# Fitting a minibinder to a ketosteroid isomerase-like protein

How can a small helical protein satisfy a surface where charged side chains, hydrogen-bonding groups and greasy patches lie side by side? Covering the nonpolar parts tends to pay, but every polar group stripped of water needs a new partner. That was the problem posed by a ketosteroid isomerase-like protein from Azospirillum.

The target sequence: MLRNDDDHQLVAKAVAALRDAMLAGDGATLQAMTMDQLTYGHSNSRLEDKAGFVGSLDGKNAFKALDLSDHAIQVVGDVAIARHTFDCVNNLADGKTSTAHIKVLQVWTKVDGSWKLLARQASPLPA

The starting binder, 64 residues long: SPSLDENTPRGRITKRIAMRLADIVEENISDFEERLRVIAKIVRVLSEETGASEEYFYQFFIPN

The two are predicted to dock like this:
Amino acid sequence: MLRNDDDHQLVAKAVAALRDAMLAGDGATLQAMTMDQLTYGHSNSRLEDKAGFVGSLDGKNAFKALDLSDHAIQVVGDVAIARHTFDCVNNLADGKTSTAHIKVLQVWTKVDGSWKLLARQASPLPA
Amino acid sequence: SPSLDENTPRGRITKRIAMRLADIVEENISDFEERLRVIAKIVRVLSEETGASEEYFYQFFIPN
Repeated sequence: MLRNDDDHQLVAKAVAALRDAMLAGDGATLQAMTMDQLTYGHSNSRLEDKAGFVGSLDGKNAFKALDLSDHAIQVVGDVAIARHTFDCVNNLADGKTSTAHIKVLQVWTKVDGSWKLLARQASPLPA
Repeated sequence: SPSLDENTPRGRITKRIAMRLADIVEENISDFEERLRVIAKIVRVLSEETGASEEYFYQFFIPN
């Protein structure tokens, strides 16, 4: 199973599964889907490693909503570049919320038949 | 939702202070609920003192 079209579908599913795990605060899935070498860049340029990324979400109700759109996926051998718009509603203290509207780049690498996230960077979008 | 005018000296300094306070919170408070409570207090003060909305300041404390 080395067809580029199959890998494109697998990466698309991985992107969706990562979004689901982030929304759910599913640290075990986040741990399994990410490389130990992960660098996770936020829209404010703050950078986290894997422990920081997983720890910030594991068991947390950080997101009230998280929607990805405008997907573009390019597979180049064992590397994939995923780009999408990321719209979220963050849960805050006392039932308050905030929103984010950002553009995301993700770098995925194929390891033993599975796609794992190696890097993510976000940048702000105009409102 | 009013924002700061980041093209003024006051606006630039205020943004820089907010970003530094966000770093301090991240580095010193690991408990999720406590972090959110502290962020809310800081954001309220920043909003009250500057006239910019709480929504404007949350972007520095709740990054994505």

All structures and binding outcomes here came from a model, and none was measured.

At the start, the binder's Glu26, on helix 1, paired with target Arg46. On helix 2, Phe32 lay against target Lys60 and Ala62, and Leu36 against target Leu92 and Ala93. Binder Tyr58, on helix 3, and Ile62, in the tail, also met that leucine, while the terminal Asn64 hydrogen-bonded to target Ser43, Asn90 and Arg120. This design was the first lead.

## The patches around target Leu92 and Lys60

The first mutant changed glutamate 26 to methionine, leucine 36 to methionine and tyrosine 58 to phenylalanine. Predicted affinity was lower. The model could not place the binder with confidence, so no new contacts could be read. Methionine cannot keep a salt bridge to target Arg46, but any of the substitutions might have been responsible.

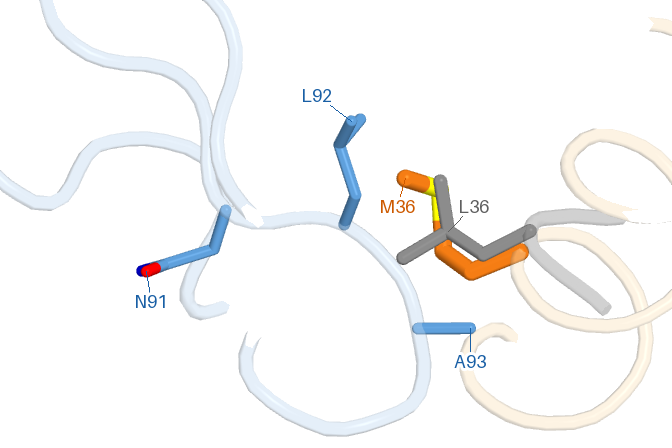
Binder leucine 36 to methionine beside target Leu92 and Ala93, with the old side chain gray, the new one orange and target residues blue. Throughout, dashed lines are the polar contacts of just the one model drawn; the text counts only contacts that most of the models share.

Phenylalanine 32 to valine, alone, was predicted to be tolerated. The smaller side chain still touched target Lys60 but no longer reached Ala62, suggesting that the ring was dispensable here. The current lead stayed, as it did after every tie.

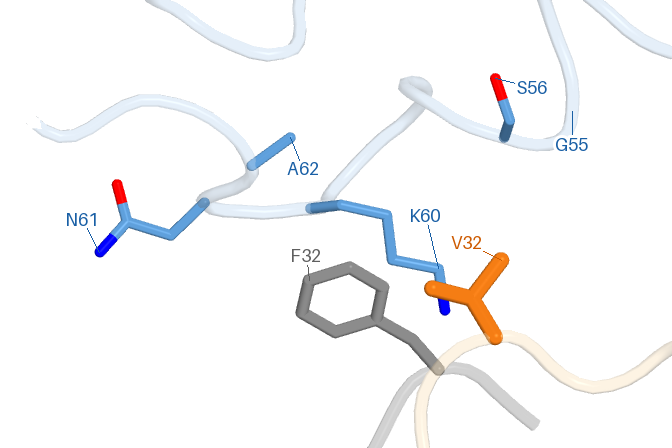
Binder phenylalanine 32 to valine, near target Lys60 and Ala62.

Next came glutamate 26 to aspartate, phenylalanine 32 to asparagine and glutamate 54 to glutamine, and predicted affinity was about unchanged. Binder Asp26 kept the bridge to target Arg46, and Asn32 hydrogen-bonded to the backbone of target Lys60. Position 54 lost its salt bridge to target Lys96, which was apparently either minor or compensated.

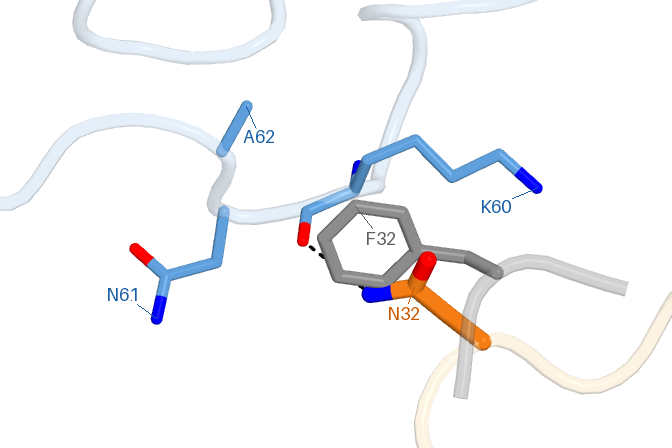
Binder phenylalanine 32 to asparagine, by target Lys60, Asn61 and Ala62.

With aspartate 23 to tyrosine, leucine 36 to asparagine and isoleucine 62 to leucine, the design was less likely to bind, by the model. No reliable complex emerged. Binder positions 36 and 62 had both rested on target Leu92, so a disturbed nonpolar patch was one possible cause.

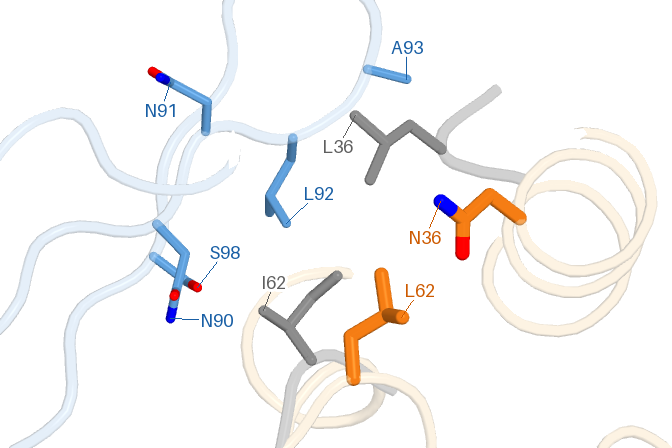
Binder isoleucine 62 to leucine and leucine 36 to asparagine, around target Asn90, Leu92 and Ala93.

Tyrosine 58 to phenylalanine, phenylalanine 60 to methionine and isoleucine 62 to lysine were together predicted to be severely damaging. The binder's placement was again uncertain. A charge beside target Leu92 may have been costly, though the lysine was never tested alone.

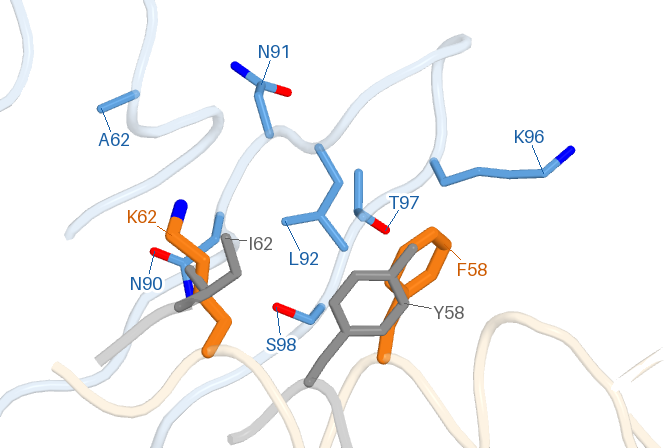
Binder isoleucine 62 to lysine and tyrosine 58 to phenylalanine, near target Asn90, Leu92 and Lys96.

## The binder's tail and its neighboring helices

Another mutant combined aspartate 23 to glutamine, leucine 36 to lysine and asparagine 64 to leucine. Its predicted affinity was lower, and it yielded no trustworthy pose. Leucine could not reproduce the side-chain hydrogen bond from binder Asn64 to target Asn90, and lysine brought charge to a nonpolar contact. Either might have mattered.

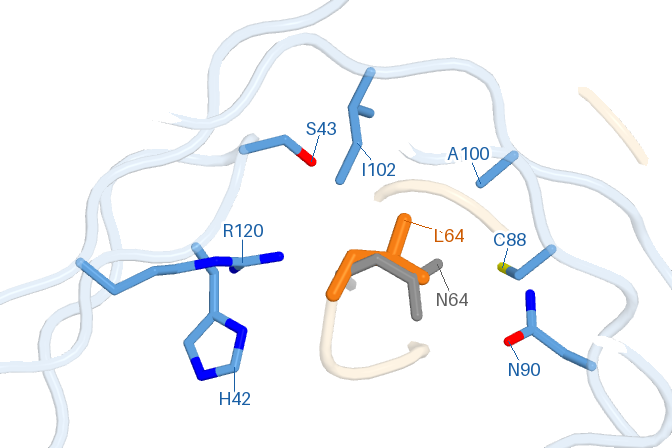
Binder asparagine 64 to leucine, among target Ser43, Asn90, Ala100 and Arg120.

Phenylalanine 32 to tyrosine, with glutamate 55 to asparagine, gave much higher predicted affinity. Binder Glu55 had only grazed target Thr99, whereas Asn55 hydrogen-bonded to both its backbone and its side chain. An amide can donate as well as accept, which plausibly suited that strand. Binder Tyr32 stayed on target Lys60 and left Ala62. The credit could not be divided, and both substitutions passed into the current lead.

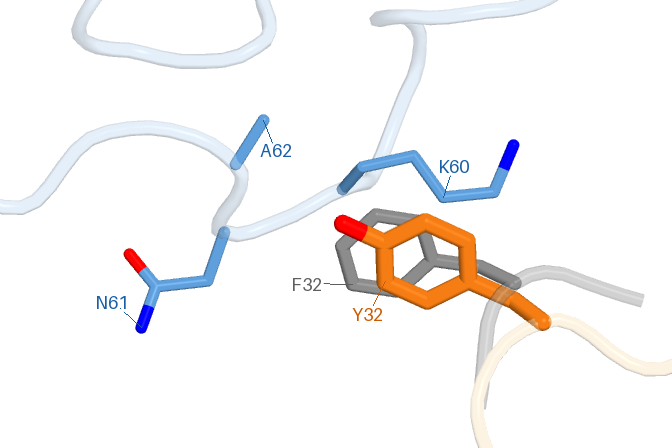
Binder phenylalanine 32 to tyrosine, beside target Lys60 and Ala62.

On that background, threonine 14 to isoleucine, methionine 19 to leucine and asparagine 64 to glutamine left predicted affinity about level. Position 14 made no lasting contact, and binder Leu19 settled against target Asn44. Binder Gln64 kept the bond to target Asn90 and reached Phe63, Phe86 and Cys88, but lost a backbone bond to target Ser43. Extra packing brought no net gain, and nothing was kept.

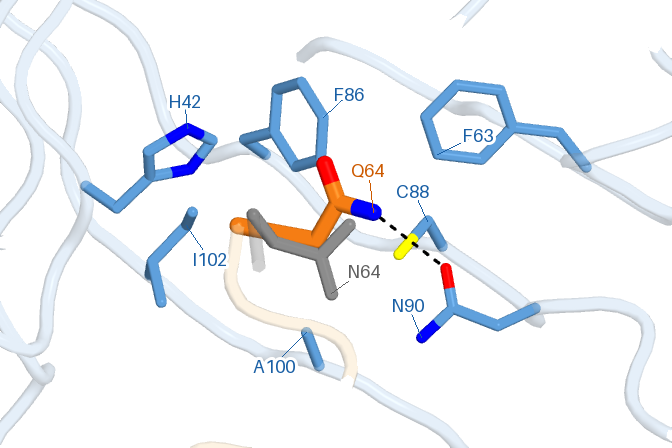
Binder asparagine 64 to glutamine, among target Phe63, Phe86, Cys88 and Asn90.

Glutamate 26 to aspartate, arginine 37 to methionine and isoleucine 62 to leucine made binding far less likely, by the model. Binder Asp26 bridged to target Arg46, a contact missing in the current lead, and position 37 remained marginal. Binder Leu62, however, drew back from target Asn90 and Leu92, and binder Arg44 came near the like-charged target Lys96. Both mutants carrying Leu62 had fared poorly, hinting that isoleucine's shape mattered.

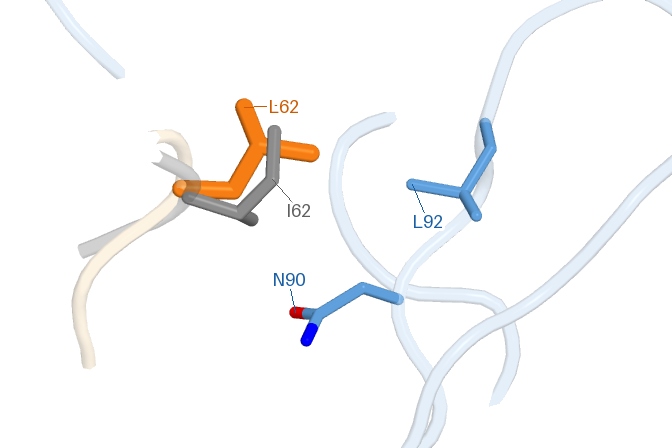
Binder isoleucine 62 to leucine, next to target Asn90 and Leu92.

Methionine 19 to leucine with glutamate 26 to lysine was predicted to be tolerated. Binder Leu19 lay against target Asn44 and Arg46, where methionine had only brushed Asn44, and binder Lys26 found a salt bridge with target Glu48. Neighboring target residues of opposite sign seemed to allow either charge at position 26. The current lead was unchanged.

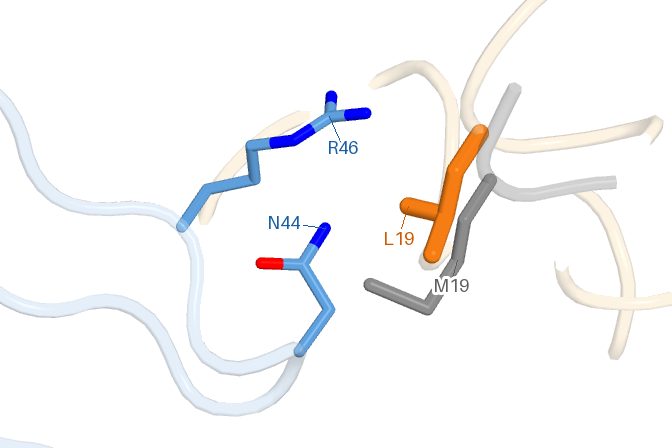
Binder methionine 19 to leucine, near target Asn44 and Arg46.

Asparagine 64 to arginine, on its own, was predicted to be advantageous and was carried forward. The arginine retained hydrogen bonds to target His42, Arg120 and Asn90, gave up the one to Ser43, and added packing against target Phe63. The backbone of binder Pro63 also bonded to target His42. A long side chain with a polar tip may suit this mixed pocket, although glutamine had made similar contacts in a mutant with no gain, so contacts explained only part of the result.

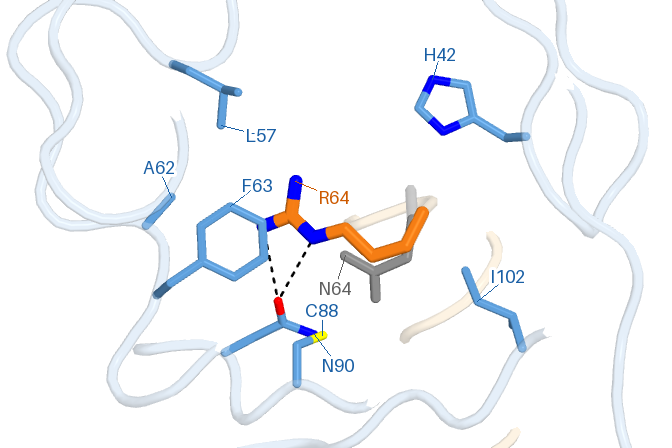
Binder asparagine 64 to arginine, among target His42, Phe63 and Asn90.

## The stretch from target His42 to Glu48

Glutamate 26 to isoleucine, phenylalanine 60 to glutamine and proline 63 to threonine lowered predicted affinity. Binder Glu26, which had regained its bridge to target Arg46, gave way to simple packing, and Gln60 found no stable partner. Binder Thr63 added a hydrogen bond to target His42, but Arg64 lost its contacts with target His42 and Ala100. Proline's rigidity may have helped to position the tail.

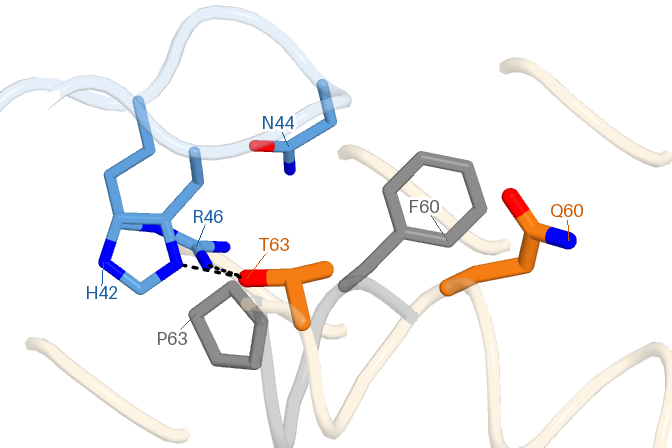
Binder proline 63 to threonine and phenylalanine 60 to glutamine, by target His42, Asn44 and Arg46.

Glutamate 26 to lysine, valine 45 to leucine and phenylalanine 60 to leucine raised predicted affinity, and this mutant became the current lead. Binder Glu26 had paired with target Arg46 while sitting near the like-charged Glu48; lysine paired with Glu48 instead. Binder Met19 gained packing on target Asn44 and Arg46, while Ile62 loosened. Binder Leu45 made no steady contact and Leu60 only skimmed target Asn44. Still, the same lysine bridge had appeared earlier without a gain, so the leucines or the changed background may have contributed.

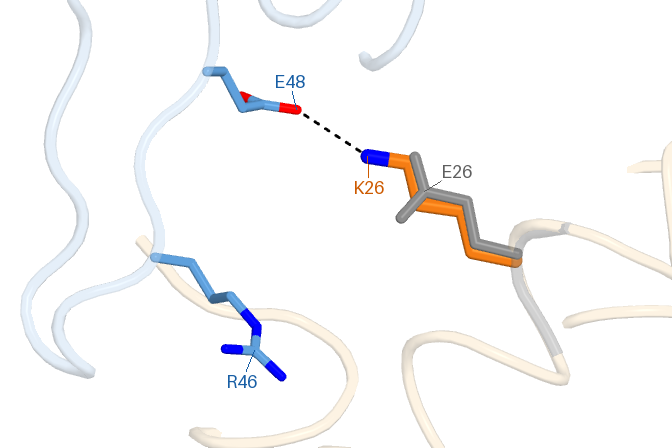
Binder glutamate 26 to lysine, facing target Arg46 and Glu48.

Lysine 26 to arginine, isoleucine 62 to threonine and proline 63 to valine were predicted to be strongly damaging. Binder Arg26 lost the bridge to target Glu48 and approached target Arg46, positive against positive. Binder Val63 lost proline's contacts with target His42. New hydrogen bonds from binder Thr62 to target Asn90 and Ser98 evidently did not compensate.

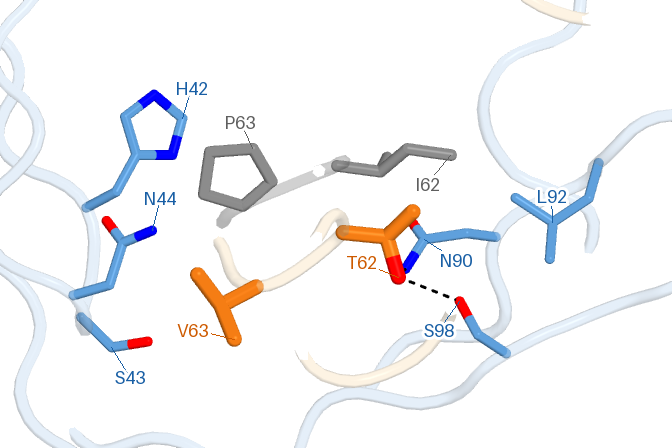
Binder proline 63 to valine and isoleucine 62 to threonine, near target His42, Asn44, Asn90 and Ser98.

## The aromatic contacts and the tail

After tyrosine 32 to arginine and leucine 60 to phenylalanine, binding was less likely, by the model. Binder Arg32 still lay on target Lys60 and bonded to the backbone of target Asn91, while position 60 stayed peripheral. Binder Met19 lost its packing on target Asn44 and its backbone bond to Arg46, perhaps reflecting a shift, but the cause remained unclear.

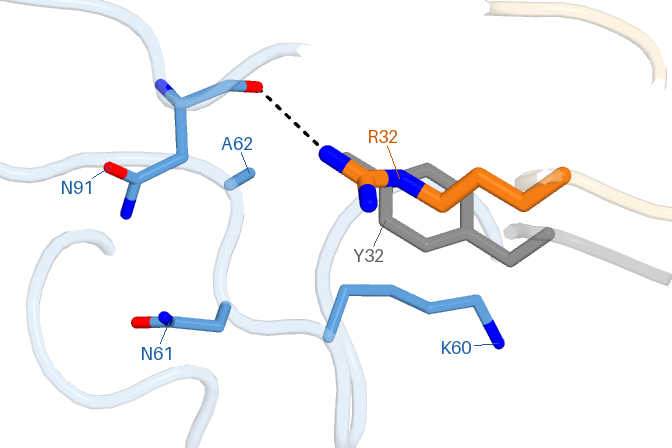
Binder tyrosine 32 to arginine, near target Lys60 and Asn91.

Tyrosine 58 to leucine, a single substitution, gave lower predicted affinity. Both side chains touched target Leu92 and Ser98, so the contacts did not explain the drop. The broad ring may have covered that surface more fully.

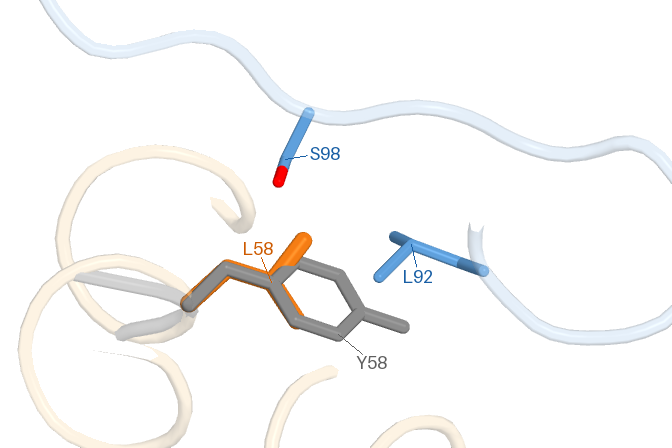
Binder tyrosine 58 to leucine, beside target Leu92 and Ser98.

A mutant with tyrosine 32 to phenylalanine, isoleucine 62 to phenylalanine and arginine 64 to tyrosine had much lower predicted affinity. The model found no convincing arrangement for it. Phe32 had been accommodated in the starting binder, making the bulky rings in the tail the likelier suspects.

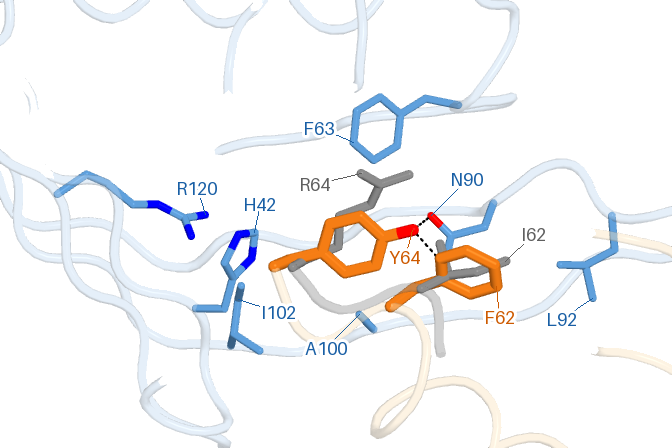
Binder arginine 64 to tyrosine and isoleucine 62 to phenylalanine, among target His42, Phe63, Asn90 and Leu92.

## The whole interface

The best design carried Lys26, Tyr32, Leu45, Asn55, Leu60 and Arg64. Its predicted affinity was far higher than the starting binder's, and its interface was modelled with confidence.

Its sequence: SPSLDENTPRGRITKRIAMRLADIVKENISDYEERLRVIAKIVRLLSEETGASENYFYQLFIPR

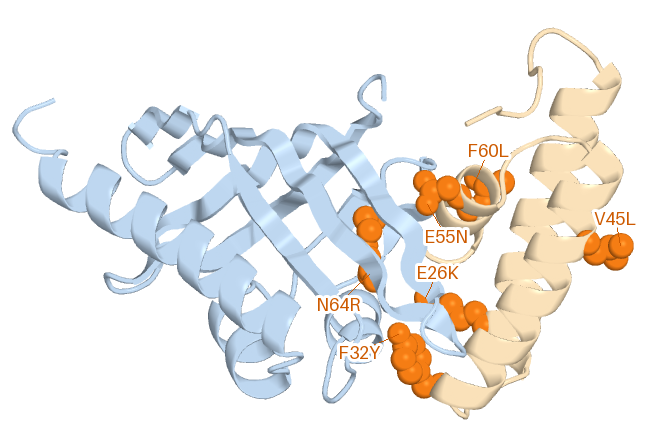
The final complex, with the target pale blue, the binder pale orange and side chains that differ from the start as orange spheres.

The predictions favored a tail with proline at 63 against target His42 and arginine at 64, packing on target Phe63, Phe86 and Ala100 while hydrogen-bonding to Asn90. They favored keeping nonpolar Leu36 and aromatic Tyr58 over target Leu92, with isoleucine at 62. An amide at 55 for target Thr99, tyrosine at 32 on target Lys60 and lysine at 26 for target Glu48 also belonged to favored designs, though each arrived in company.

The model disfavored leucine at 58, and combinations that replaced binder Leu36, Ile62 or Pro63, put leucine or tyrosine at 64, or set a positive charge against target Arg46.